A tyrosine on a strand near the start of the target's chain sits amid lysines and leucines, offering a binder both an aromatic ring to lean on and a hydroxyl to hydrogen-bond with. The target is an AbrB/MazE/SpoVT family DNA-binding domain-containing protein from Bacillaceae, and the binder is a 70-residue minibinder. All structures and binding outcomes here were computed, not measured.

Target sequence: MIFYKKISKTGQINLPKEICTELNLIDGEYLFIYKHQNSIVIEKQHENVTFNQCIFRNGKVSIPVELRKLTDITQNTLLEVQNKKSNEKIIITPVKDKLLS

Starting binder: SETERRAKAILKIIKKMKDKKDKSSFERILKKFLERKGVDLSLYESLKDGDDFTDKDLLIVLKRIVKAAQ

Computed backbone of the complex, before any changes:
Amino acid sequence: MIFYKKISKTGQINLPKEICTELNLIDGEYLFIYKHQNSIVIEKQHENVTFNQCIFRNGKVSIPVELRKLTDITQNTLLEVQNKKSNEKIIITPVKDKLLS
Amino acid sequence: SETERRAKAILKIIKKMKDKKDKSSFERILKKFLERKGVDLSLYESLKDGDDFTDKDLLIVLKRIVKAAQ
Repeated sequence: MIFYKKISKTGQINLPKEICTELNLIDGEYLFIYKHQNSIVIEKQHENVTFNQCIFRNGKVSIPVELRKLTDITQNTLLEVQNKKSNEKIIITPVKDKLLS
Repeated sequence: SETERRAKAILKIIKKMKDKKDKSSFERILKKFLERKGVDLSLYESLKDGDDFTDKDLLIVLKRIVKAAQ
């Protein structure tokens, strides 16, 4: 299931409620967040516990500035948000403006 | 293309509904309209959640919805 979102001026993104419920996200918990290829990945657990983390609060997470710069995400960027059910990851991918006809 | 033509037609209708209705009526009518066109209702959440989508953003999303609904 795929959702579309934009970040706020402060770099926050509302995670879709269906994804939050599916992953059983708890208000106030820390999630791992990192870049993979051209996407941002958010997950509850990661093998390397020294990876950066973000806090899940009020349905939102803040995407760190360094990750936004690496992926060229601004408040005008359309983002595709998808969960990977089998490995409990949230994948946030900037949408290319051109769809091939 | 057929996908783009259908997406533009849907966008035009959505914009007319948005201009003429308050927010709660708009959301209800949009949901019913998408159901009638066979568009996946799971994507309805993306359209209603108050994100500032431009017409260009909406067209991109609608093209993907139309493609998926084939």

That tyrosine is the target's Tyr4. In the starting model, the binder met it with Ser46 on helix 3, Phe53 in the following loop, and Val61 and Arg64 on helix 4. This design was the first to serve as the current lead.

## Trial 1: F53I, D57S and R64V

The binder was altered by F53I, D57S and R64V, and its predicted grip loosened sharply. Phe53 had rested against the target's Tyr4, Lys5, Lys6 and Leu78, while Asp57 and Arg64 had formed salt bridges with the target's Lys6 and Glu80, respectively. No reliable pose emerged. Losing the ring and both charges was probably too much, though their shares could not be separated.

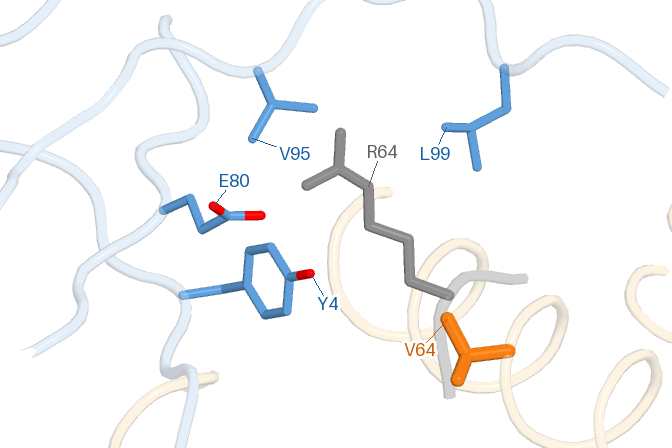
R64V laid onto the earlier pose, with the old side chain gray, the new one orange and the target's Tyr4, Glu80, Val95 and Leu99 blue. These views use one predicted model apiece and draw its polar contacts as dashes; some don't hold up in repeat predictions, and the text doesn't count them.

## Trial 2: D57E

Between the current lead and the D57E variant, the better predicted binder was the variant. Like aspartate, glutamate paired with the target's Lys6 and touched Leu78, so its extra carbon may simply have allowed a more comfortable reach. Elsewhere, the binder's Glu45 gained contacts with the target's Lys5 and Pro16, while Arg64 lost its hydrogen bond to Tyr4. D57E was carried forward into the current lead.

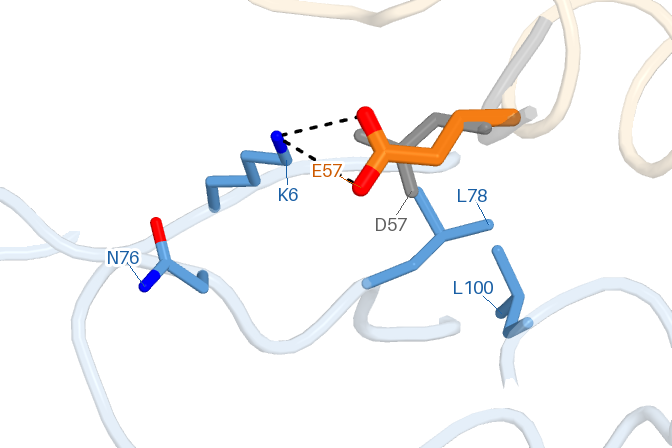
D57E beside the target's Lys6, Asn76, Leu78 and Leu100.

## Trial 3: R64L

The R64L variant looked like a worse binder than the current lead in the model. Leucine kept arginine's contacts with the target's Tyr4 and Val95 and added Leu100, but could not pair with Glu80. The extra nonpolar contact apparently did not repay the lost salt bridge.

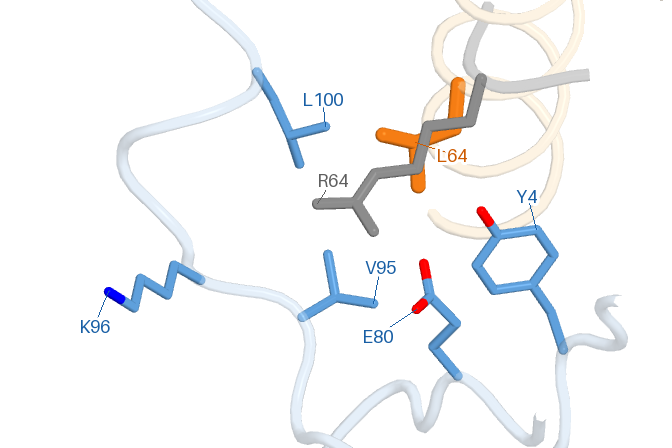
R64L among the target's Tyr4, Glu80, Val95 and Leu100.

## Trial 4: E45Q, K56Q and V61T

Think of E45Q, K56Q and V61T together as a large downgrade to predicted binding. Glu45 had paired with the target's Lys5, albeit close to the like-charged Glu18. Lys56 had lain against the target's Leu99, and Val61 against Tyr4 and Leu78. The variant could not be placed with confidence. Removing charges and putting a hydroxyl into a nonpolar contact were both plausible costs.

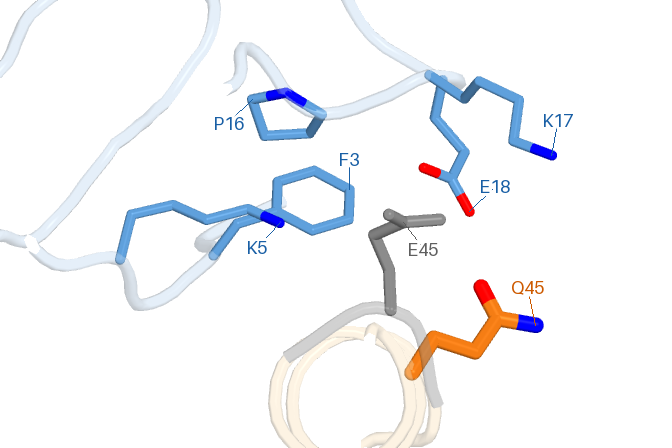
E45Q near the target's Phe3, Lys5, Pro16 and Glu18.

## Trial 5: K63I

K63I on the binder left predicted binding about level with the current lead. Lys63, on helix 4, had made no lasting contact, and isoleucine only grazed the target's Leu99, seemingly too lightly to matter. The replacement was not kept.

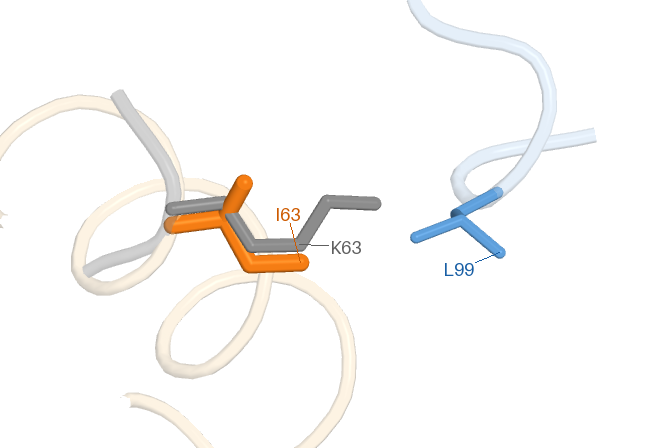
K63I near the target's Leu99.

## Trial 6: R64I

The binder was given R64I, and its modelled hold weakened. Isoleucine touched the target's Tyr4 and Leu99 but gave up Val95 and the salt bridge to Glu80. Together with R64L, this suggested that position 64 needed arginine's charged tip as well as its nonpolar stem.

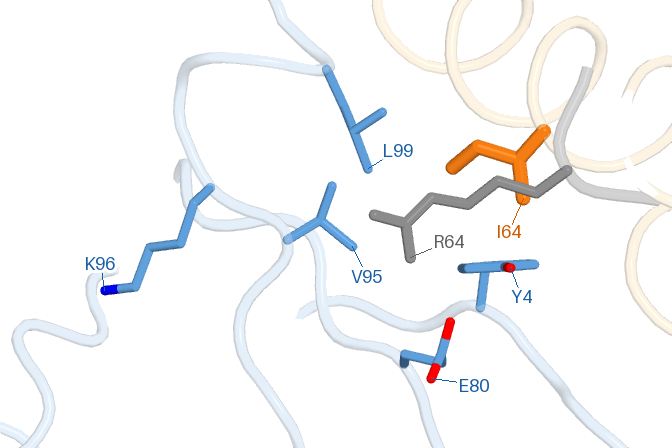
R64I with the target's Tyr4, Glu80, Val95 and Leu99.

## Trial 7: S46P

Of the current lead and the S46P variant, the current lead was predicted to bind better. Ser46 had hydrogen-bonded to the backbone of the target's Tyr4. Proline sat against Phe3 and Tyr4 but had no donor for that bond, the likely cost. Its ring may also have strained helix 3.

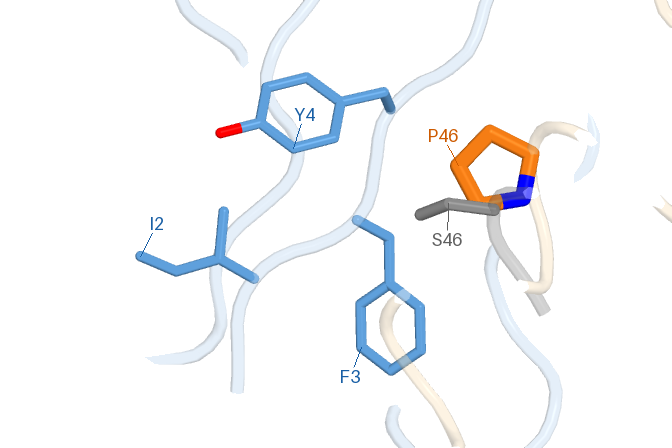
S46P beside the target's Ile2, Phe3 and Tyr4.

## Trial 8: K56E

The K56E variant came out as a weaker predicted binder than the current lead. Lysine had leaned on the target's Leu99, whereas glutamate found no stable partner, and the binder's Ile60 slipped off the target's Leu100. A negative charge may also have been unwelcome near the target's Asp97, Lys56's partner in the starting model.

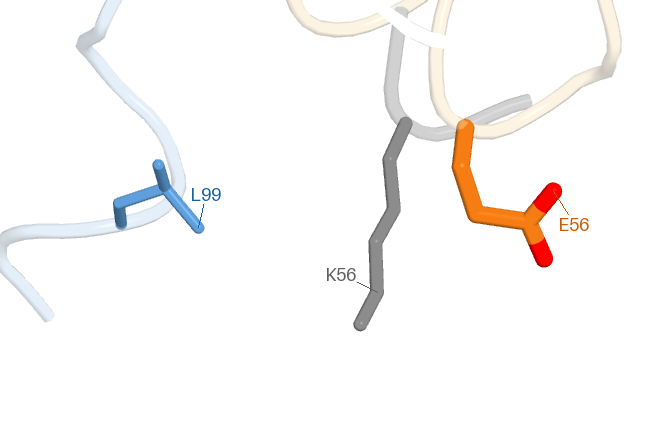
K56E near the target's Leu99.

## Trial 9: L41E, L59F and V61I

Taken together, L41E, L59F and V61I amounted to a neutral change in computed binding. Position 41, on helix 3, had no regular contact before or after. On helix 4, Phe59 newly reached the target's Leu99, and Ile61 kept valine's contacts with Tyr4 and Leu78. Position 61 thus seemed to tolerate slightly more bulk, but none of these replacements was retained.

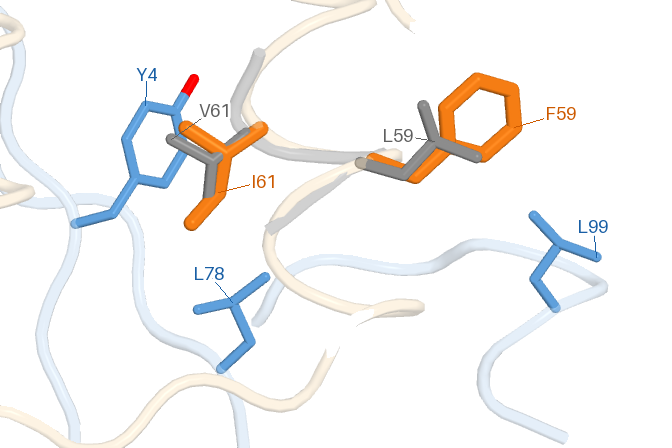
V61I and L59F with the target's Tyr4, Leu78 and Leu99.

## Trial 10: F53S, I60V and R64L

With F53S, I60V and R64L on the binder, predicted binding fell far below the current lead, and no dependable pose remained. Serine removed the ring at position 53, and valine shortened a helix 4 side chain that had met the target's Asp97, Leu99 and Leu100. R64L alone had cost less, so the other replacements probably deepened the loss.

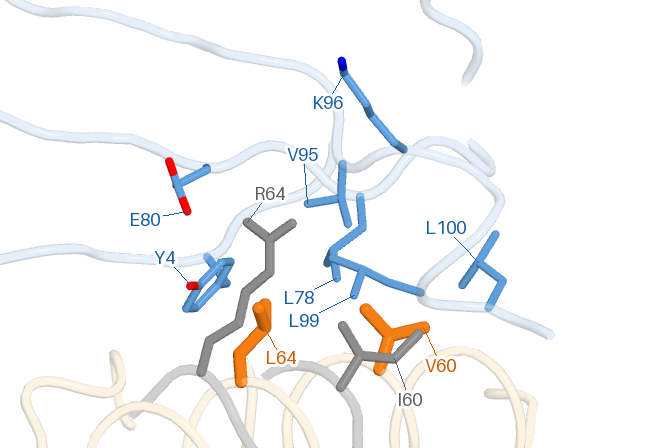
I60V and R64L near the target's Tyr4, Glu80, Leu99 and Leu100.

## Trial 11: S42D, F53N and K56M

The binder received S42D, F53N and K56M, and its predicted grip became far weaker. Ser42, on helix 3, had touched the target's Phe3, and Lys56 its Leu99. With no convincing pose, the cause was uncertain, though a small polar asparagine seemed a poor substitute for phenylalanine against the target's Tyr4 and Leu78.

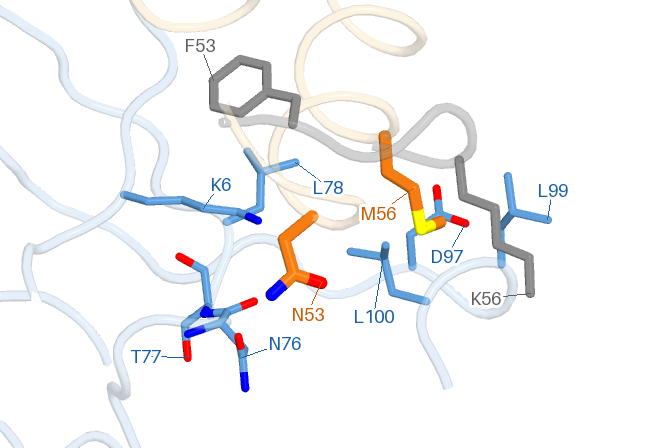
F53N and K56M laid onto the earlier pose, near the target's Lys6, Leu78, Asp97 and Leu99.

## Trial 12: K67R

Between the current lead and the K67R variant, neither was clearly the better predicted binder. Neither side chain engaged the target from this spot on helix 4. The binder's Glu45 lost its contacts with the target's Lys5 and Pro16, which suggested they were dispensable. The current lead stayed.

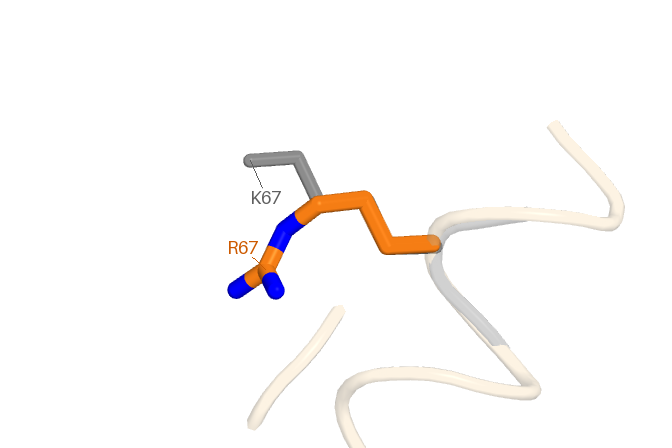
K67R, with no target residue close enough to be drawn.

## Trial 13: S46G, K56Y and R64I

The variant with S46G, K56Y and R64I looked like a much worse binder in the model, which could not settle on a pose. Glycine removed the hydroxyl beside the target's Tyr4 backbone, tyrosine put a bulky ring where lysine had met Leu99, and isoleucine could not pair with Glu80. The drop exceeded that of R64I alone, so the other replacements likely contributed.

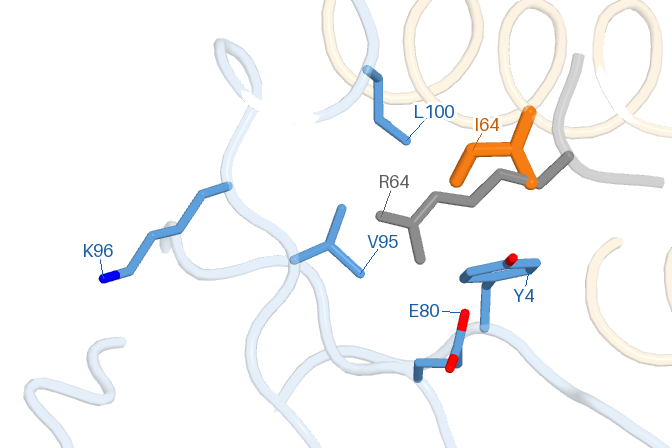
R64I near the target's Tyr4, Glu80, Val95 and Leu100.

## Trial 14: F53K, E57M and R64H

Think of F53K, E57M and R64H as a steep step down in predicted binding. No trustworthy pose was found. The replacements put a positive charge beside the target's Lys5 and Lys6, removed the acid that had paired with Lys6, and left a short, mostly neutral histidine to face Glu80. Any of these could have hurt.

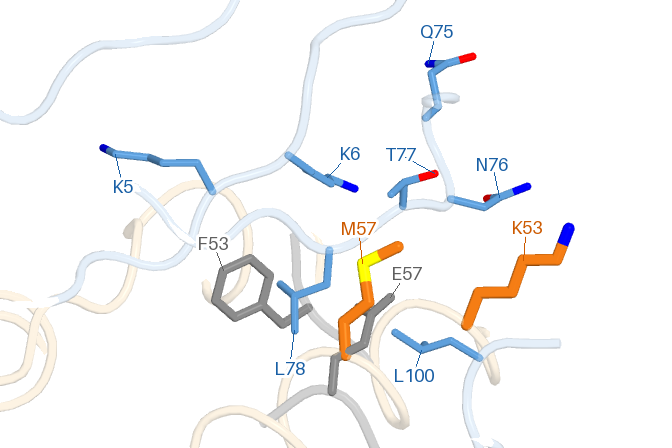
E57M and F53K near the target's Lys5, Lys6 and Leu78.

## Trial 15: V61W

V61W on the binder sent predicted binding far below the current lead. Valine had nestled against the target's Tyr4 and Leu78, whereas the tryptophan variant had no credible pose. Since isoleucine had been accommodated in trial 9, the likely problem was size, with too little room for an indole ring.

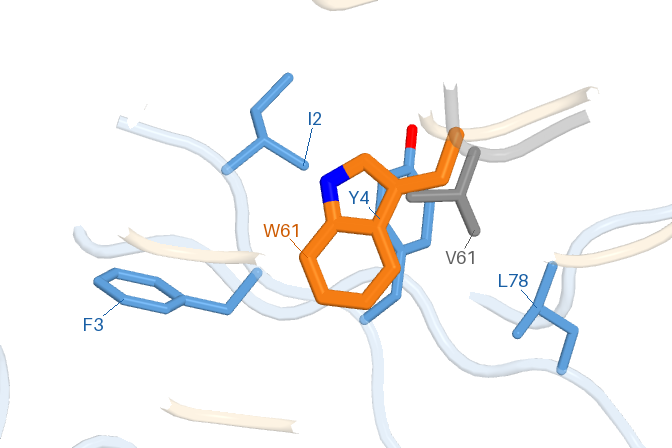
V61W beside the target's Ile2, Phe3, Tyr4 and Leu78.

## Trial 16: D22L, D40G and K67R

The binder was altered by D22L, D40G and K67R, and its predicted grip tightened greatly. These positions, on helices 2, 3 and 4, made no sustained contact with the target before or after, so their own contacts did not explain the gain. Elsewhere, the binder's Leu41 met the target's Met1, Asp49 met Asn14, and Asp51 hydrogen-bonded to the backbone of Lys6.

K67R alone had been neutral, pointing to D22L, D40G or the combination, perhaps through a shift in the binder's shape or charge. All three were carried into the current lead.

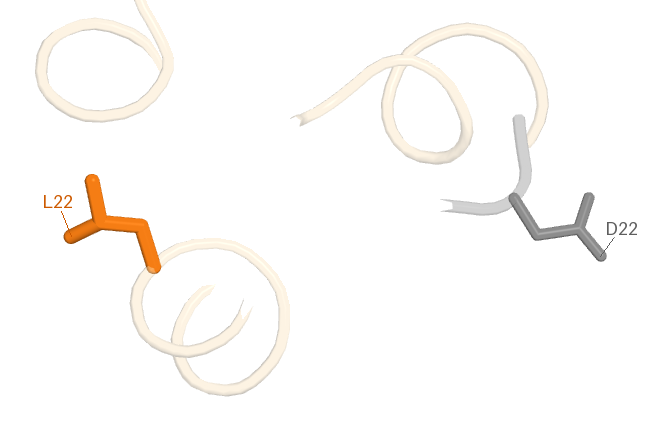
D22L, with the old binder laid onto the new pose and no target residue close enough to be drawn.

## Trial 17: D52E, I60R and R64K

Of the current lead and the variant with D52E, I60R and R64K, the stronger predicted binder was the current lead. Glu52 preserved the loop's backbone hydrogen bond to the target's Lys6. Arg60 paired with the target's Asp97 but abandoned Leu99 and Leu100. Lys64 stayed on Tyr4 without the salt bridges that arginine had by then formed to Glu80 and Asp97. The new ion pair apparently could not cover these losses.

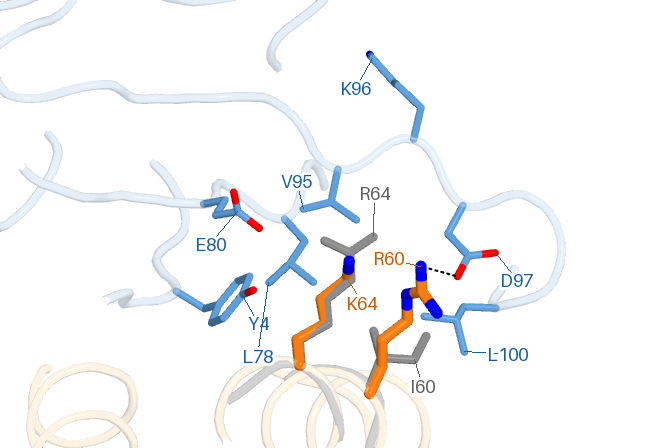
R64K and I60R among the target's Tyr4, Glu80, Asp97 and Leu100.

## Trial 18: S42K, F53W and I60L

The variant with S42K, F53W and I60L looked like a poorer predicted binder than the current lead. Lys42 still touched the target's Phe3 but lost serine's hydrogen bond to the Ile2 backbone. Trp53 kept the target's Tyr4, Lys5 and Leu78 but not Lys6, and Leu60 let go of Leu99. Each fit seemed less complete, though none was tested alone.

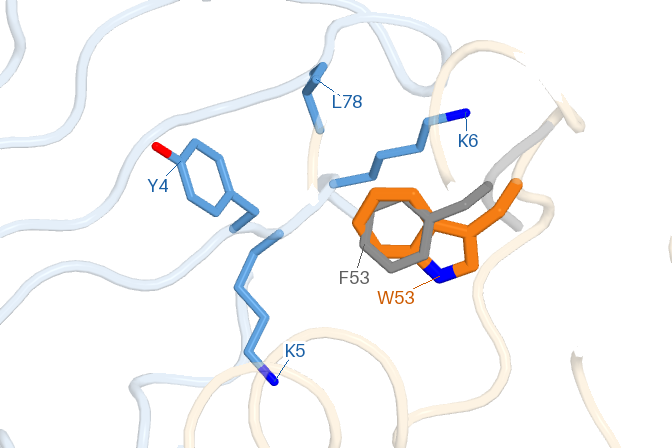
F53W against the target's Tyr4, Lys5, Lys6 and Leu78.

## What this target wants

The best design came from trial 16 and carried D22L, D40G, D57E and K67R. It was predicted to bind far better than the start, with a confidently modelled interface.

Final binder: SETERRAKAILKIIKKMKDKKLKSSFERILKKFLERKGVGLSLYESLKDGDDFTDKELLIVLKRIVRAAQ

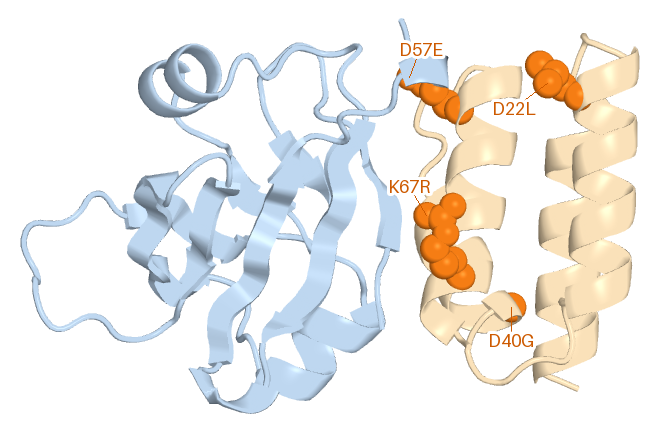
The final complex, with the target pale blue, the binder pale orange and the side chains that differ from the start as orange spheres.

The predictions favored a snug nonpolar core around the target's Tyr4 and Leu78, built from the binder's Phe53 and Val61, with Ile60 covering the target's Leu99 and Leu100. Isoleucine appeared tolerable at 61, but tryptophan did not. Every variant lacking Phe53 fared worse, although each carried other replacements too.

Around that core, the models preferred matched charges: glutamate at binder position 57 for the target's Lys6, arginine at 64 for Glu80 and Asp97, and Asp49 facing Lys5. Ser46 and, less certainly, Ser42 suited the target's exposed backbone, which the binder's Asp51 and Asp52 also engaged.

The predictions argued against nonpolar replacements for Arg64, an acid at 56 and proline at 46. Extra nonpolar contact with the target's Leu99 from positions 59 or 63 brought no evident benefit. The largest computed gain came from replacements that did not touch the target, so such positions deserve attention too.